Mutations in a nanobody designed against a SnoaL-like protein

The target was a SnoaL-like domain-containing protein from Bacteroidota.

Target sequence: MTNDKFRIVFEKYLDAFAKESPAEQEQLLNSSVAEDVIFTNPGVDGRGRSSLLAHATGFQKKFPGGYFRVNWFRQQHGQLLSEWTQYDQQGQALFTAHSYGRLNEDGLLIHLAGFWADGAV

Starting nanobody, numbered sequentially along the chain: QVQLVESGGGLVQAGGSLRLSCAASGFTSSSAVMAWYRQAPGKEREWVAAIEGRVSFTRYADSVKGRFTISRDNAKNTVYLQMNSLKPEDTAVYYCNVNLVGRGGNIYQYWGQGTQVTVSA

Predicted starting complex, target first:
């Protein structure tokens, strides 16, 4: 598996959040994450592509026109680590966070974990 | 309490330089995005530059690219805006902004009181 393949799959996953149409979001998730994907972040501990699709749909309701960009990407042994930034529809950076991911032999994400701080002192 | 205090504004001739400072307190987060915005009389507040956390990933509005540089001193929790080759069009109140992210991905924006920059022809 090349570094470009894993990055492309991870970017498809991120791009699903940027689509306004649930059908487009689902198409991108079908080609990037496994049906039984584990998806976690500070506010979510979930399982299943359908749960992840609902999360992506909710993202567009909260942040219309929002999207993500990868700042850097690393991989080894079917695992990835990435830093990304969330942007609003005007292209203004909102915050930066990190993700761990793991791919199966079919090149689909089976585990995604997002990490960000709450910002408290 | 989150606090942002801008300083370094003033009157300057076209072609001159100014350095703005934004002293921040009440939060510690490497995921925070800090930014400068500006508002000219009778105009909407507009984004100028942004810098994210630990790494010096920076972005600029097209109107200031190549002339302005955003930087951060994490030890002082302070963000700077170096403004070179100033033009009368840069005249505005400049505001420091920080975005903090909550557990569910909610973005909370905090603003300073602003510092006036006036560029005379």
């Amino acid at each position: 598996m090349t570094n470009d393949k894993f990055r492309i799959v991870f970017e498809k996953y991120l791009d699903a959040f940027a689509k306004e149409s649930p059908a487009e979001q689902e198409q991108l998730l079908n080609s990037s994450v496994a049906e039984d994907v584990i998806f976690t972040n500070p506010g979510v501990d979930g399982r299943g592509r359908s749960s992840l699709l609902a999360h992506a749909t909710g993202f567009q309701k909260k942040f219309p026109g929002g999207y993500f960009r990868v700042n850097w990407f690393r991989q080894q042994h079917g695992q990835l680590l990435s830093e990304w930034t969330q942007y609003d529809q005007q292209g203004q950076a909102l915050f930066t966070a990190h993700s761990y991911g793991r791919l199966n032999e079919d090149g689909l994400l089976i585990h995604l974990a997002g990490f960000w701080a709450d910002g408290a002192v | 309490q989150v606090q942002l205090v801008e300083s370094g504004g003033g009157l300057v001739q076209a072609g001159g330089s100014l350095r703005l400072s934004c002293a921040a307190s009440g939060f510690t987060s490497s995921s925070a995005v800090m930014a400068w915005y500006r508002q000219a009389p009778g105009k909407e507040r507009e984004w100028v530059a942004a810098i994210e956390g630990r790494v010096s990933f920076t972005r600029y509005a097209d109107s200031v690219k190549g002339r302005f540089t955003i930087s951060r001193d994490n030890a002082k929790n302070t963000v700077y805006l170096q403004m070179n080759s100033l033009k009368p069009e840069d005249t505005a109140v400049y505001y420091c902004n920080v975005n903090l992210v909550g557990r569910g991905g909610n973005i909370y924006q905090y603003w300073g009181q602003g510092t006036q920059v006036t560029v005379s022809a």

All structures and changes in binding described here were computational predictions, not measurements.

Mutant 1. We began with S31F in CDR1 and N106S in CDR3, and predicted affinity decreased. In the parent sequence, Ser31 had paired backbone to backbone with Thr96, on a strand of the target, and its hydroxyl had also bonded to that residue's backbone. Asn106 had hydrogen-bonded to target Lys62. Phenylalanine has no hydroxyl and serine has less reach than asparagine, so either mutation might have cost a polar contact. The mutant could not be placed reliably, and neither mutation was kept.

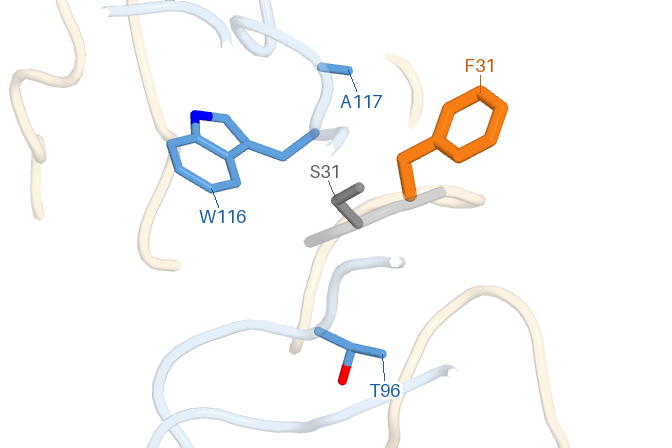
S31F laid onto the parent's pose near target Thr96, Trp116 and Ala117, with the old side chain gray, the new one orange and target residues blue. In every panel, a dashed line is a polar contact in that particular model; some don't hold up in repeat predictions, and the text doesn't count them.

Mutant 2. With S31L and R103K, predicted binding was essentially unchanged. The nanobody, however, sat differently. Leu31 made a backbone hydrogen bond to target Arg69 in place of the pairing with Thr96. In CDR3, Arg103 had rested against target Pro42 and bonded to the backbones of Pro42 and Gly43, whereas Lys103 found no lasting partner. A similar outcome in another pose said little about how well these residues suited the original site, and the parent sequence stayed.

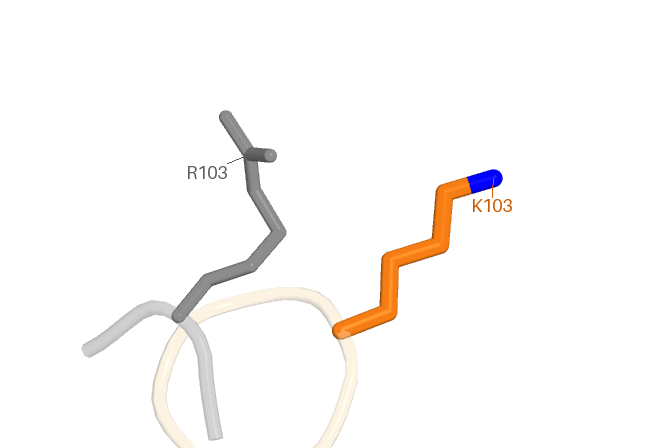
R103K with the parent laid onto the new pose, and no target residue near enough to be drawn.

Mutant 3. Next came V33S in CDR1 and R59K in CDR2, which left predicted affinity about level. Val33 had covered target Ala93, Leu94 and Phe95, and Arg59 had leaned on target Tyr87. Again the pose shifted. Ser33 now hydrogen-bonded to target Tyr67 and touched both it and Tyr87, while Lys59 formed a salt bridge with target Glu20 and lay against Gln89. These new contacts may have made up for the abandoned hydrophobic patch, but there was no gain to carry forward.

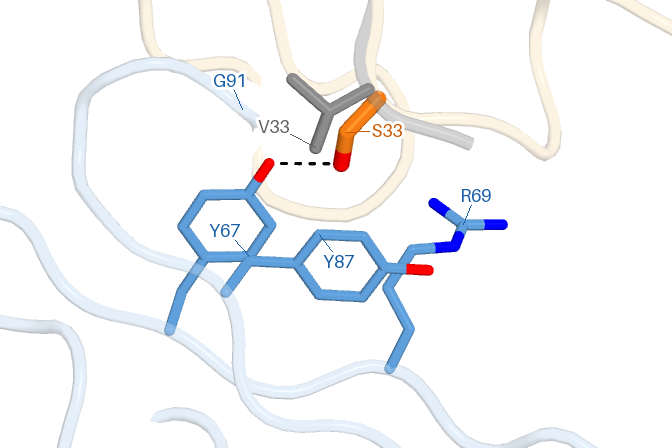
V33S with the parent laid onto the new pose, beside target Tyr67, Arg69, Tyr87 and Gly91.

Mutant 4. The pair S31Q and V101W was predicted to destabilize the complex. Val101, in CDR3, had nestled against the target's aromatic Phe95 and Trp116. Tryptophan is hydrophobic too, but may have been too large for that space, and glutamine may have been too long to repeat the bond from the Ser31 hydroxyl to target Thr96. No dependable structure emerged to separate these possibilities, and both mutations were dropped.

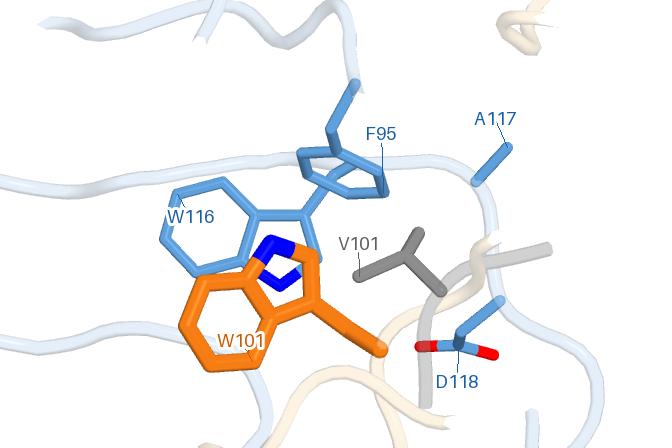
V101W beside target Phe95, Trp116, Ala117 and Asp118.

Mutant 5. Two CDR3 mutations, R103N and G105E, reduced predicted binding. Arg103 had held the target loop at Pro42 and Gly43, while Gly105 had only grazed target Phe63 and Trp116. Asparagine offered less surface to lay against the proline, and glutamate may have put a charge into cramped, aromatic surroundings. With the mutant's position uncertain, both explanations remained guesses, and we stayed with the parent sequence.

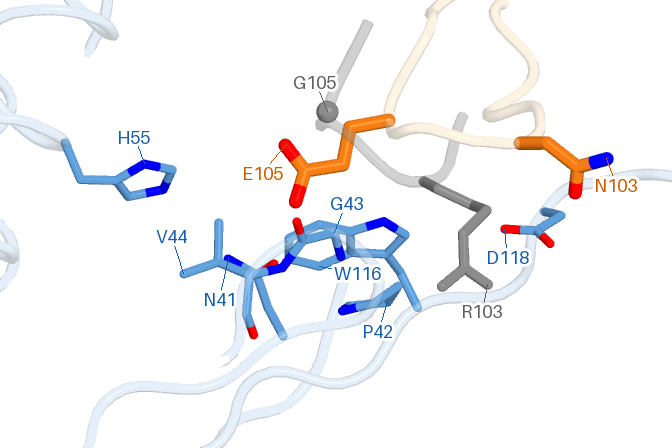
G105E and R103N laid onto the parent's pose, near target Pro42, Gly43, Trp116 and Asp118.

Mutant 6. When N99V was combined with V101R, also in CDR3, predicted affinity fell. Asn99 had lain against target Leu94 and hydrogen-bonded to its backbone, a bond that a valine side chain cannot make. Arginine at 101 replaced a compact hydrophobic group next to target Phe95 and Trp116 with a long, charged one. Either could plausibly have hurt, but the model settled on no convincing arrangement. The pair was discarded.

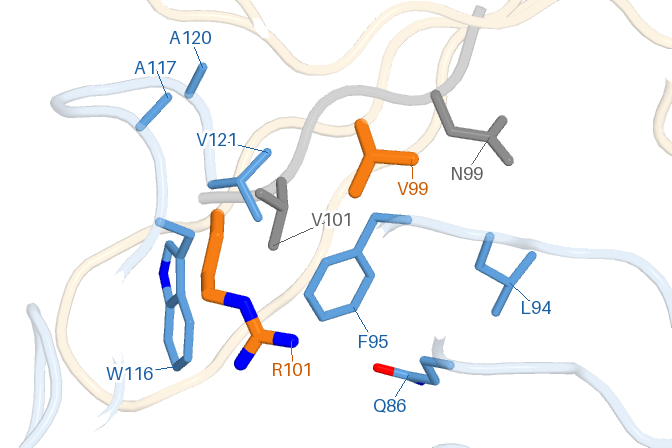
V101R and N99V near target Leu94, Phe95, Trp116 and Ala117.

Mutant 7. Introducing S31Y and R103Y lowered predicted binding. Both positions had bonded to the target's backbone, Ser31 at Thr96 and Arg103 at Pro42 and Gly43. A rigid ring carries its hydroxyl far from the main chain, so tyrosine may have been unable to reproduce either side-chain bond. The mutant's contacts could not be established, and it was set aside.

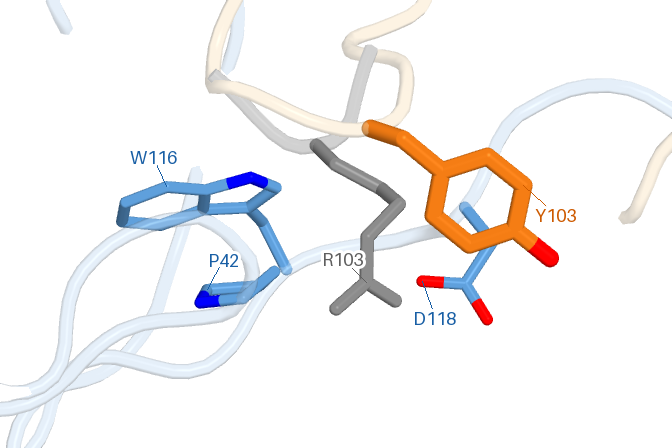
R103Y near target Pro42, Trp116 and Asp118.

Mutant 8. The single mutation N106M was predicted to weaken the complex. The amide of Asn106 could accept a hydrogen bond from Lys62, on a target helix, and methionine is a poor substitute in that role. Although no trustworthy pose was obtained, this mutation stood alone, so it suggested that the polar contact mattered. Asn106 was retained.

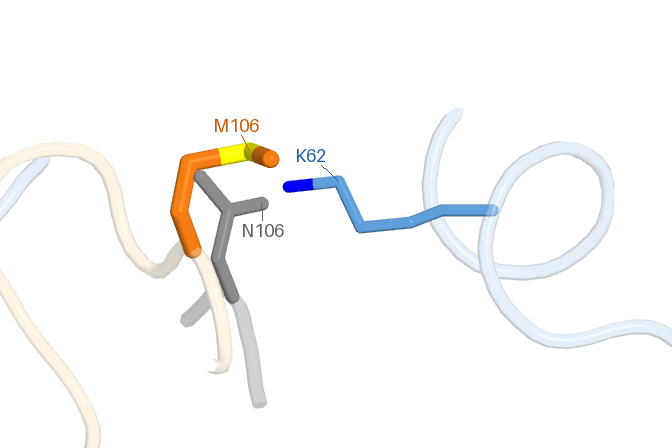
N106M next to target Lys62.

Mutant 9. With R54S in CDR2, predicted affinity increased. Arg54 had done little more than brush target His98. Ser54 hydrogen-bonded to target Trp72 and Glu83, and reached Glu83 through its backbone as well. Nearby, the nanobody's Glu52 was no longer close to the like charge of Glu83, and instead bonded to and lay against target Tyr87. The nanobody's Gly26 also gained a backbone pairing with target Val121. The short polar side chain probably let CDR2 settle more comfortably onto the target's strands. This mutant became the parent sequence.

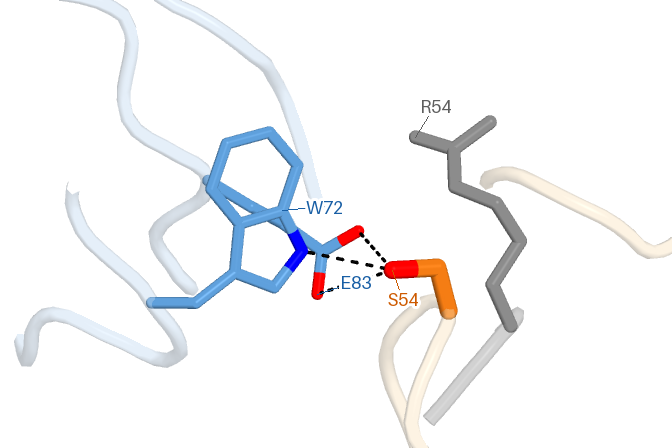
R54S with the parent laid onto the new pose, beside target Trp72 and Glu83.

Mutant 10. On that background, V101P sharply reduced predicted binding. Valine had fitted against target Phe95 and Trp116, and no reliable placement was found for the proline mutant. Proline is similar in size, but it restricts the backbone and lacks an amide hydrogen, so it may have distorted CDR3. Together with the tryptophan and arginine mutants, this pointed to a need for a compact hydrophobic residue with an ordinary backbone. Val101 stayed.

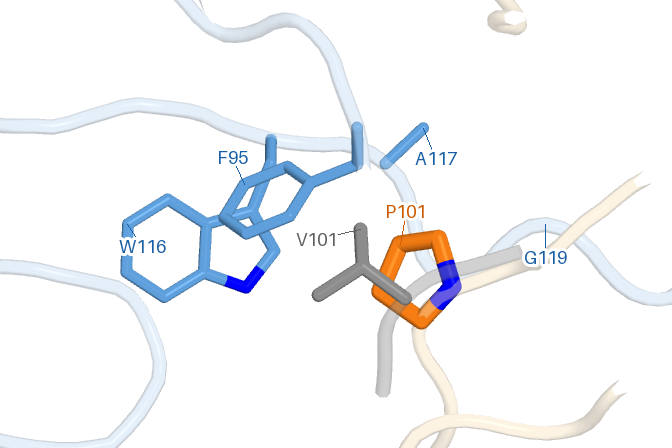
V101P laid onto the parent's pose, near target Phe95, Trp116, Ala117 and Gly119.

Mutant 11. The CDR1 mutations G26F and T28D were predicted to destabilize the complex severely. Gly26 had paired with the backbone of Val121, the last residue of the target sequence, and Thr28 had just skimmed target Gly119. Losing glycine's flexibility, or adding a negative charge near target Asp118, might have disturbed this edge. Such light contacts did not readily explain so large a loss, however, and the mutant's pose was unresolved. Neither mutation was kept.

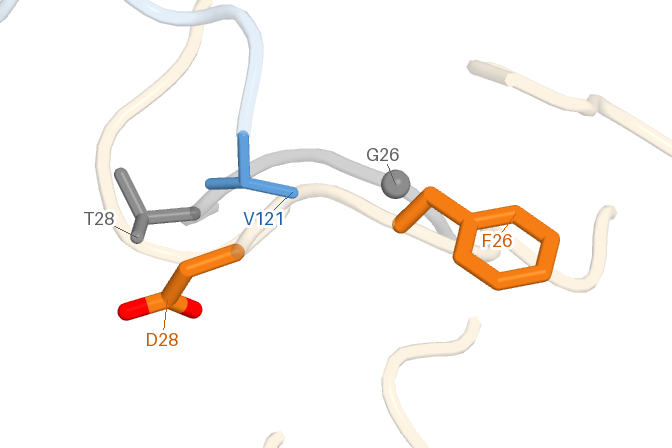
G26F and T28D laid onto the parent's pose, near target Val121.

Mutant 12. For S31M with F57T in CDR2, predicted affinity showed no real change. Met31 gave up the backbone pairing with target Thr96 but stretched across Glu83, Thr96 and His98. Phe57 had rested on target Asn71, while Thr57 made no consistent contact. Elsewhere in the nanobody, Val101 gained a backbone pairing with target Gly119, Arg103 met target Asp118, and Gly26 let go of target Val121. Gains and losses apparently balanced, suggesting that position 31 could accommodate a longer, flexible side chain. The parent sequence was unchanged.

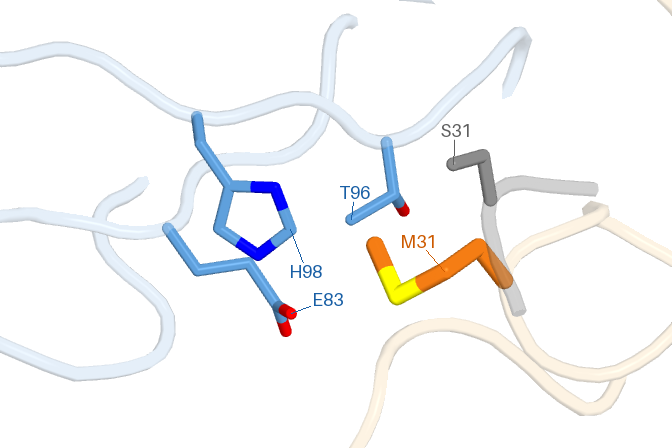
S31M beside target Glu83, Thr96 and His98.

Mutant 13. Together, V55R in CDR2 and G104Y in CDR3 improved predicted binding. Arg55 lay against target Trp72, as valine had, although it came close to the like charge of target Arg74. Tyr104 preserved glycine's backbone bond to target Lys62 and added contact with Gly43, while the nanobody's Gly26 lost its pairing with target Val121. The added tyrosine surface may have helped, as may the affinity of arginine for an aromatic ring, but the two were not tested separately. Both entered the parent sequence.

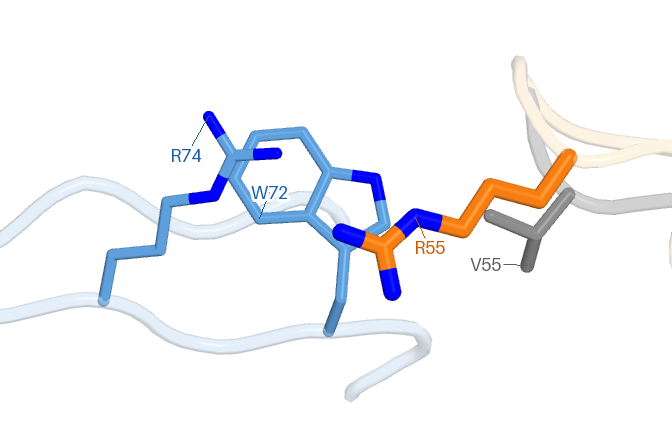
V55R beside target Trp72 and Arg74.

Mutant 14. We then came to V33T, and predicted affinity dropped steeply. Val33 had sat on target Ala93, Leu94 and Phe95, whereas the mutant could not be positioned with confidence. Threonine has almost the same shape as valine, with a hydroxyl in place of a methyl, so the likely cost was burying a polar group on a hydrophobic patch. Serine had been tolerated here in mutant 3, but only with a second mutation and in a pose that left this patch. Valine was retained.

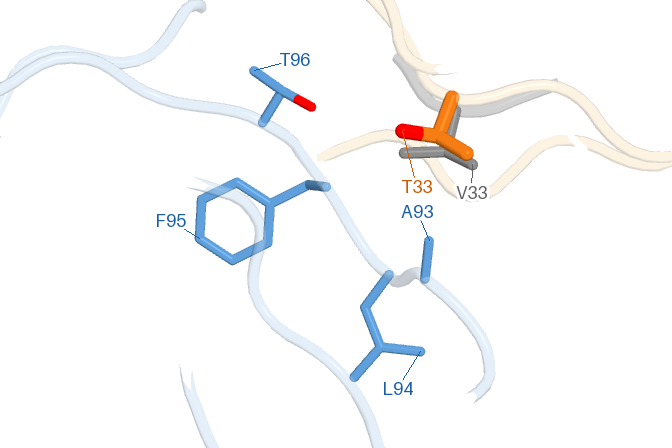
V33T laid onto the parent's pose, near target Ala93, Leu94, Phe95 and Thr96.

Mutant 15. Pairing S31N with V101P decreased predicted affinity. The nanobody adopted another pose, in which Asn31 bonded to target Arg69 through both backbone and side chain, leaving Thr96. Pro101 lay against target Asn71, whereas valine had contacted target Phe95 and Trp116 and paired with the backbone of Gly119. The new contacts apparently did not repay the old ones. The result agreed with proline's earlier effect, though Asn31 may have contributed, and the mutant was dropped.

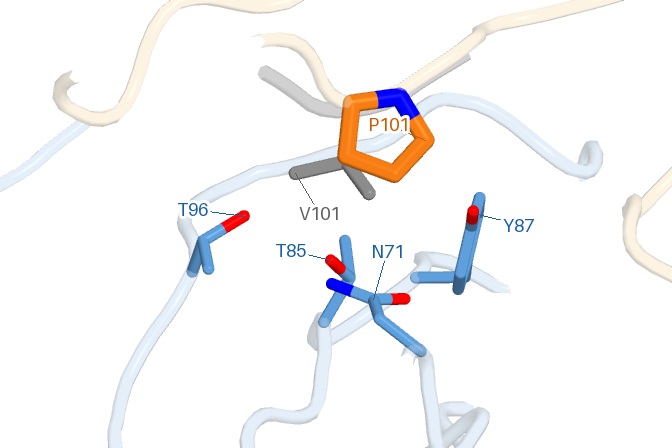
V101P with the parent laid onto the new pose, near target Asn71, Thr85, Tyr87 and Thr96.

Mutant 16. S31N appeared again, this time with G105F, and the complex was predicted to be less stable. In a changed pose, Asn31 once more exchanged target Thr96 for Arg69. Gly105 had lightly touched target Lys62, Phe63 and Trp116, but Phe105 lay instead on target Thr96 and His98. Both loops had therefore left their usual partners, and the loss could not be assigned to one mutation. The parent sequence stood.

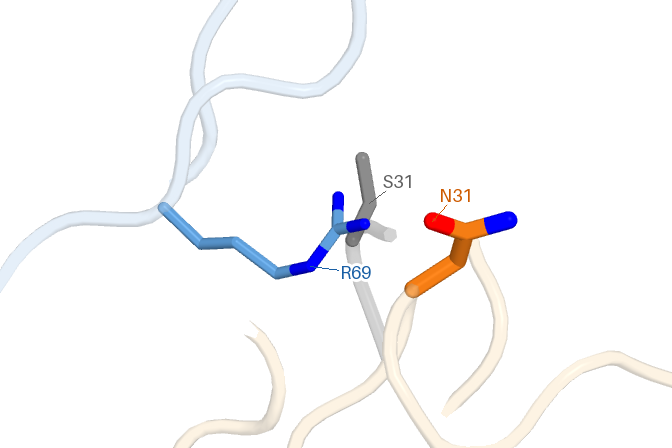
S31N with the parent laid onto the new pose, beside target Arg69.

Mutant 17. The combination of E52F in CDR2 and R103I in CDR3 was predicted to stabilize the complex. Glu52 had touched target Thr85 and hydrogen-bonded to Tyr87. Phe52 gave up that bond but covered Thr85, Tyr87 and Ala93, a surface well suited to an aromatic ring. Ile103 lost arginine's side-chain bond to target Pro42, yet still rested on the proline and paired with the backbone of Gly43. The nanobody's Arg59 lost contact with target Tyr87. Replacing charges with fitting hydrophobic groups probably helped, though each mutation's share was unknown. Both joined the parent sequence.

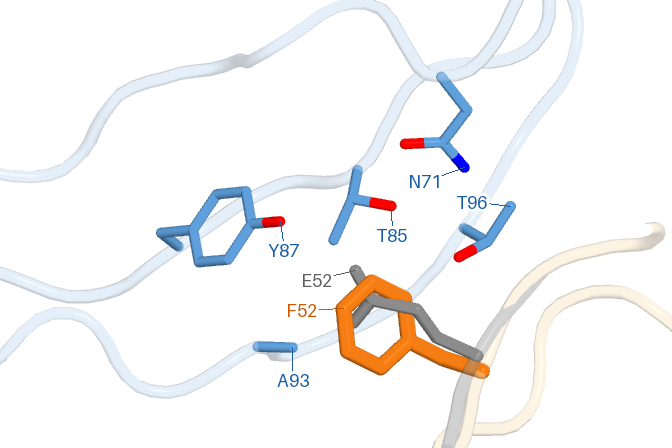
E52F among target Asn71, Thr85, Tyr87, Ala93 and Thr96.

Mutant 18. On its own, G105F greatly reduced predicted binding. Where glycine had scarcely met the target, phenylalanine pressed against target Phe59, Phe63, Gln86, Phe95 and Trp116. At the same time, the nanobody's Ser31 lost its backbone and side-chain bonds to target Thr96. Fitting the ring may have levered CDR1 off that strand or strained a turn that needed glycine. Extra hydrophobic contact was not enough, and Gly105 stayed.

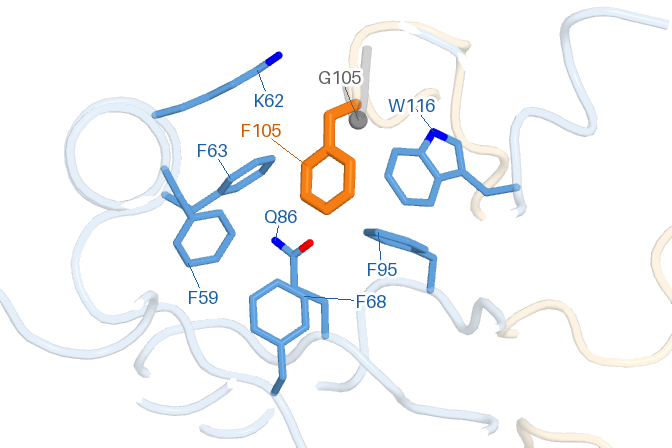
G105F among target Phe59, Phe63, Gln86, Phe95 and Trp116.

The best design overall was mutant 17, carrying E52F, R54S, V55R, R103I and G104Y. Its predicted binding was far better than that of the starting nanobody, and its interface was modelled with confidence.

Final sequence: QVQLVESGGGLVQAGGSLRLSCAASGFTSSSAVMAWYRQAPGKEREWVAAIFGSRSFTRYADSVKGRFTISRDNAKNTVYLQMNSLKPEDTAVYYCNVNLVGIYGNIYQYWGQGTQVTVSA

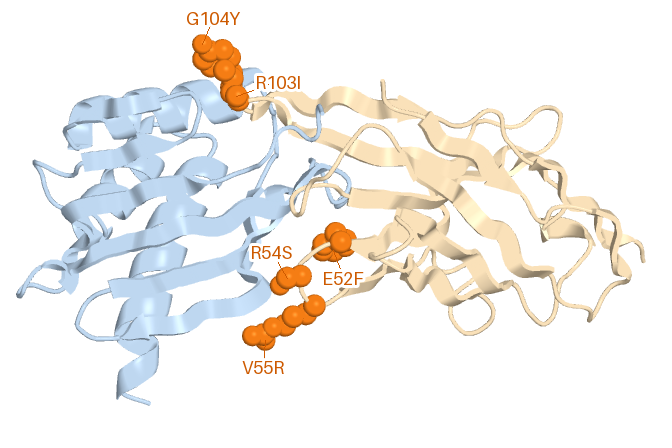
The whole final complex, with the target pale blue, the nanobody pale orange and the side chains that differ from the start shown as orange spheres.

What, then, did this target want? The predictions favored a close hydrophobic fit around target Ala93, Leu94, Phe95 and Trp116, supplied by the nanobody's Val33, Val101 and Ile107. Around this lay hydrogen bonds from small polar side chains: Ser31 to target Thr96, Ser54 to target Trp72 and Glu83, Asn99 to the target backbone at Ala93 and Leu94, and Asn106 to target Lys62. Larger groups were favored, though only in pairs, at Phe52 over target Thr85 and Tyr87, Arg55 against target Trp72, and Ile103 and Tyr104 along the target's Pro42 and Gly43 loop.

The predictions most clearly disfavored threonine at nanobody position 33, proline at 101, phenylalanine in place of Gly105, methionine in place of Asn106, and G26F with T28D. Added surface was favored where the surrounding backbone bonds largely survived, and no mutant that abandoned the pairing between Ser31 and target Thr96 was predicted to bind better.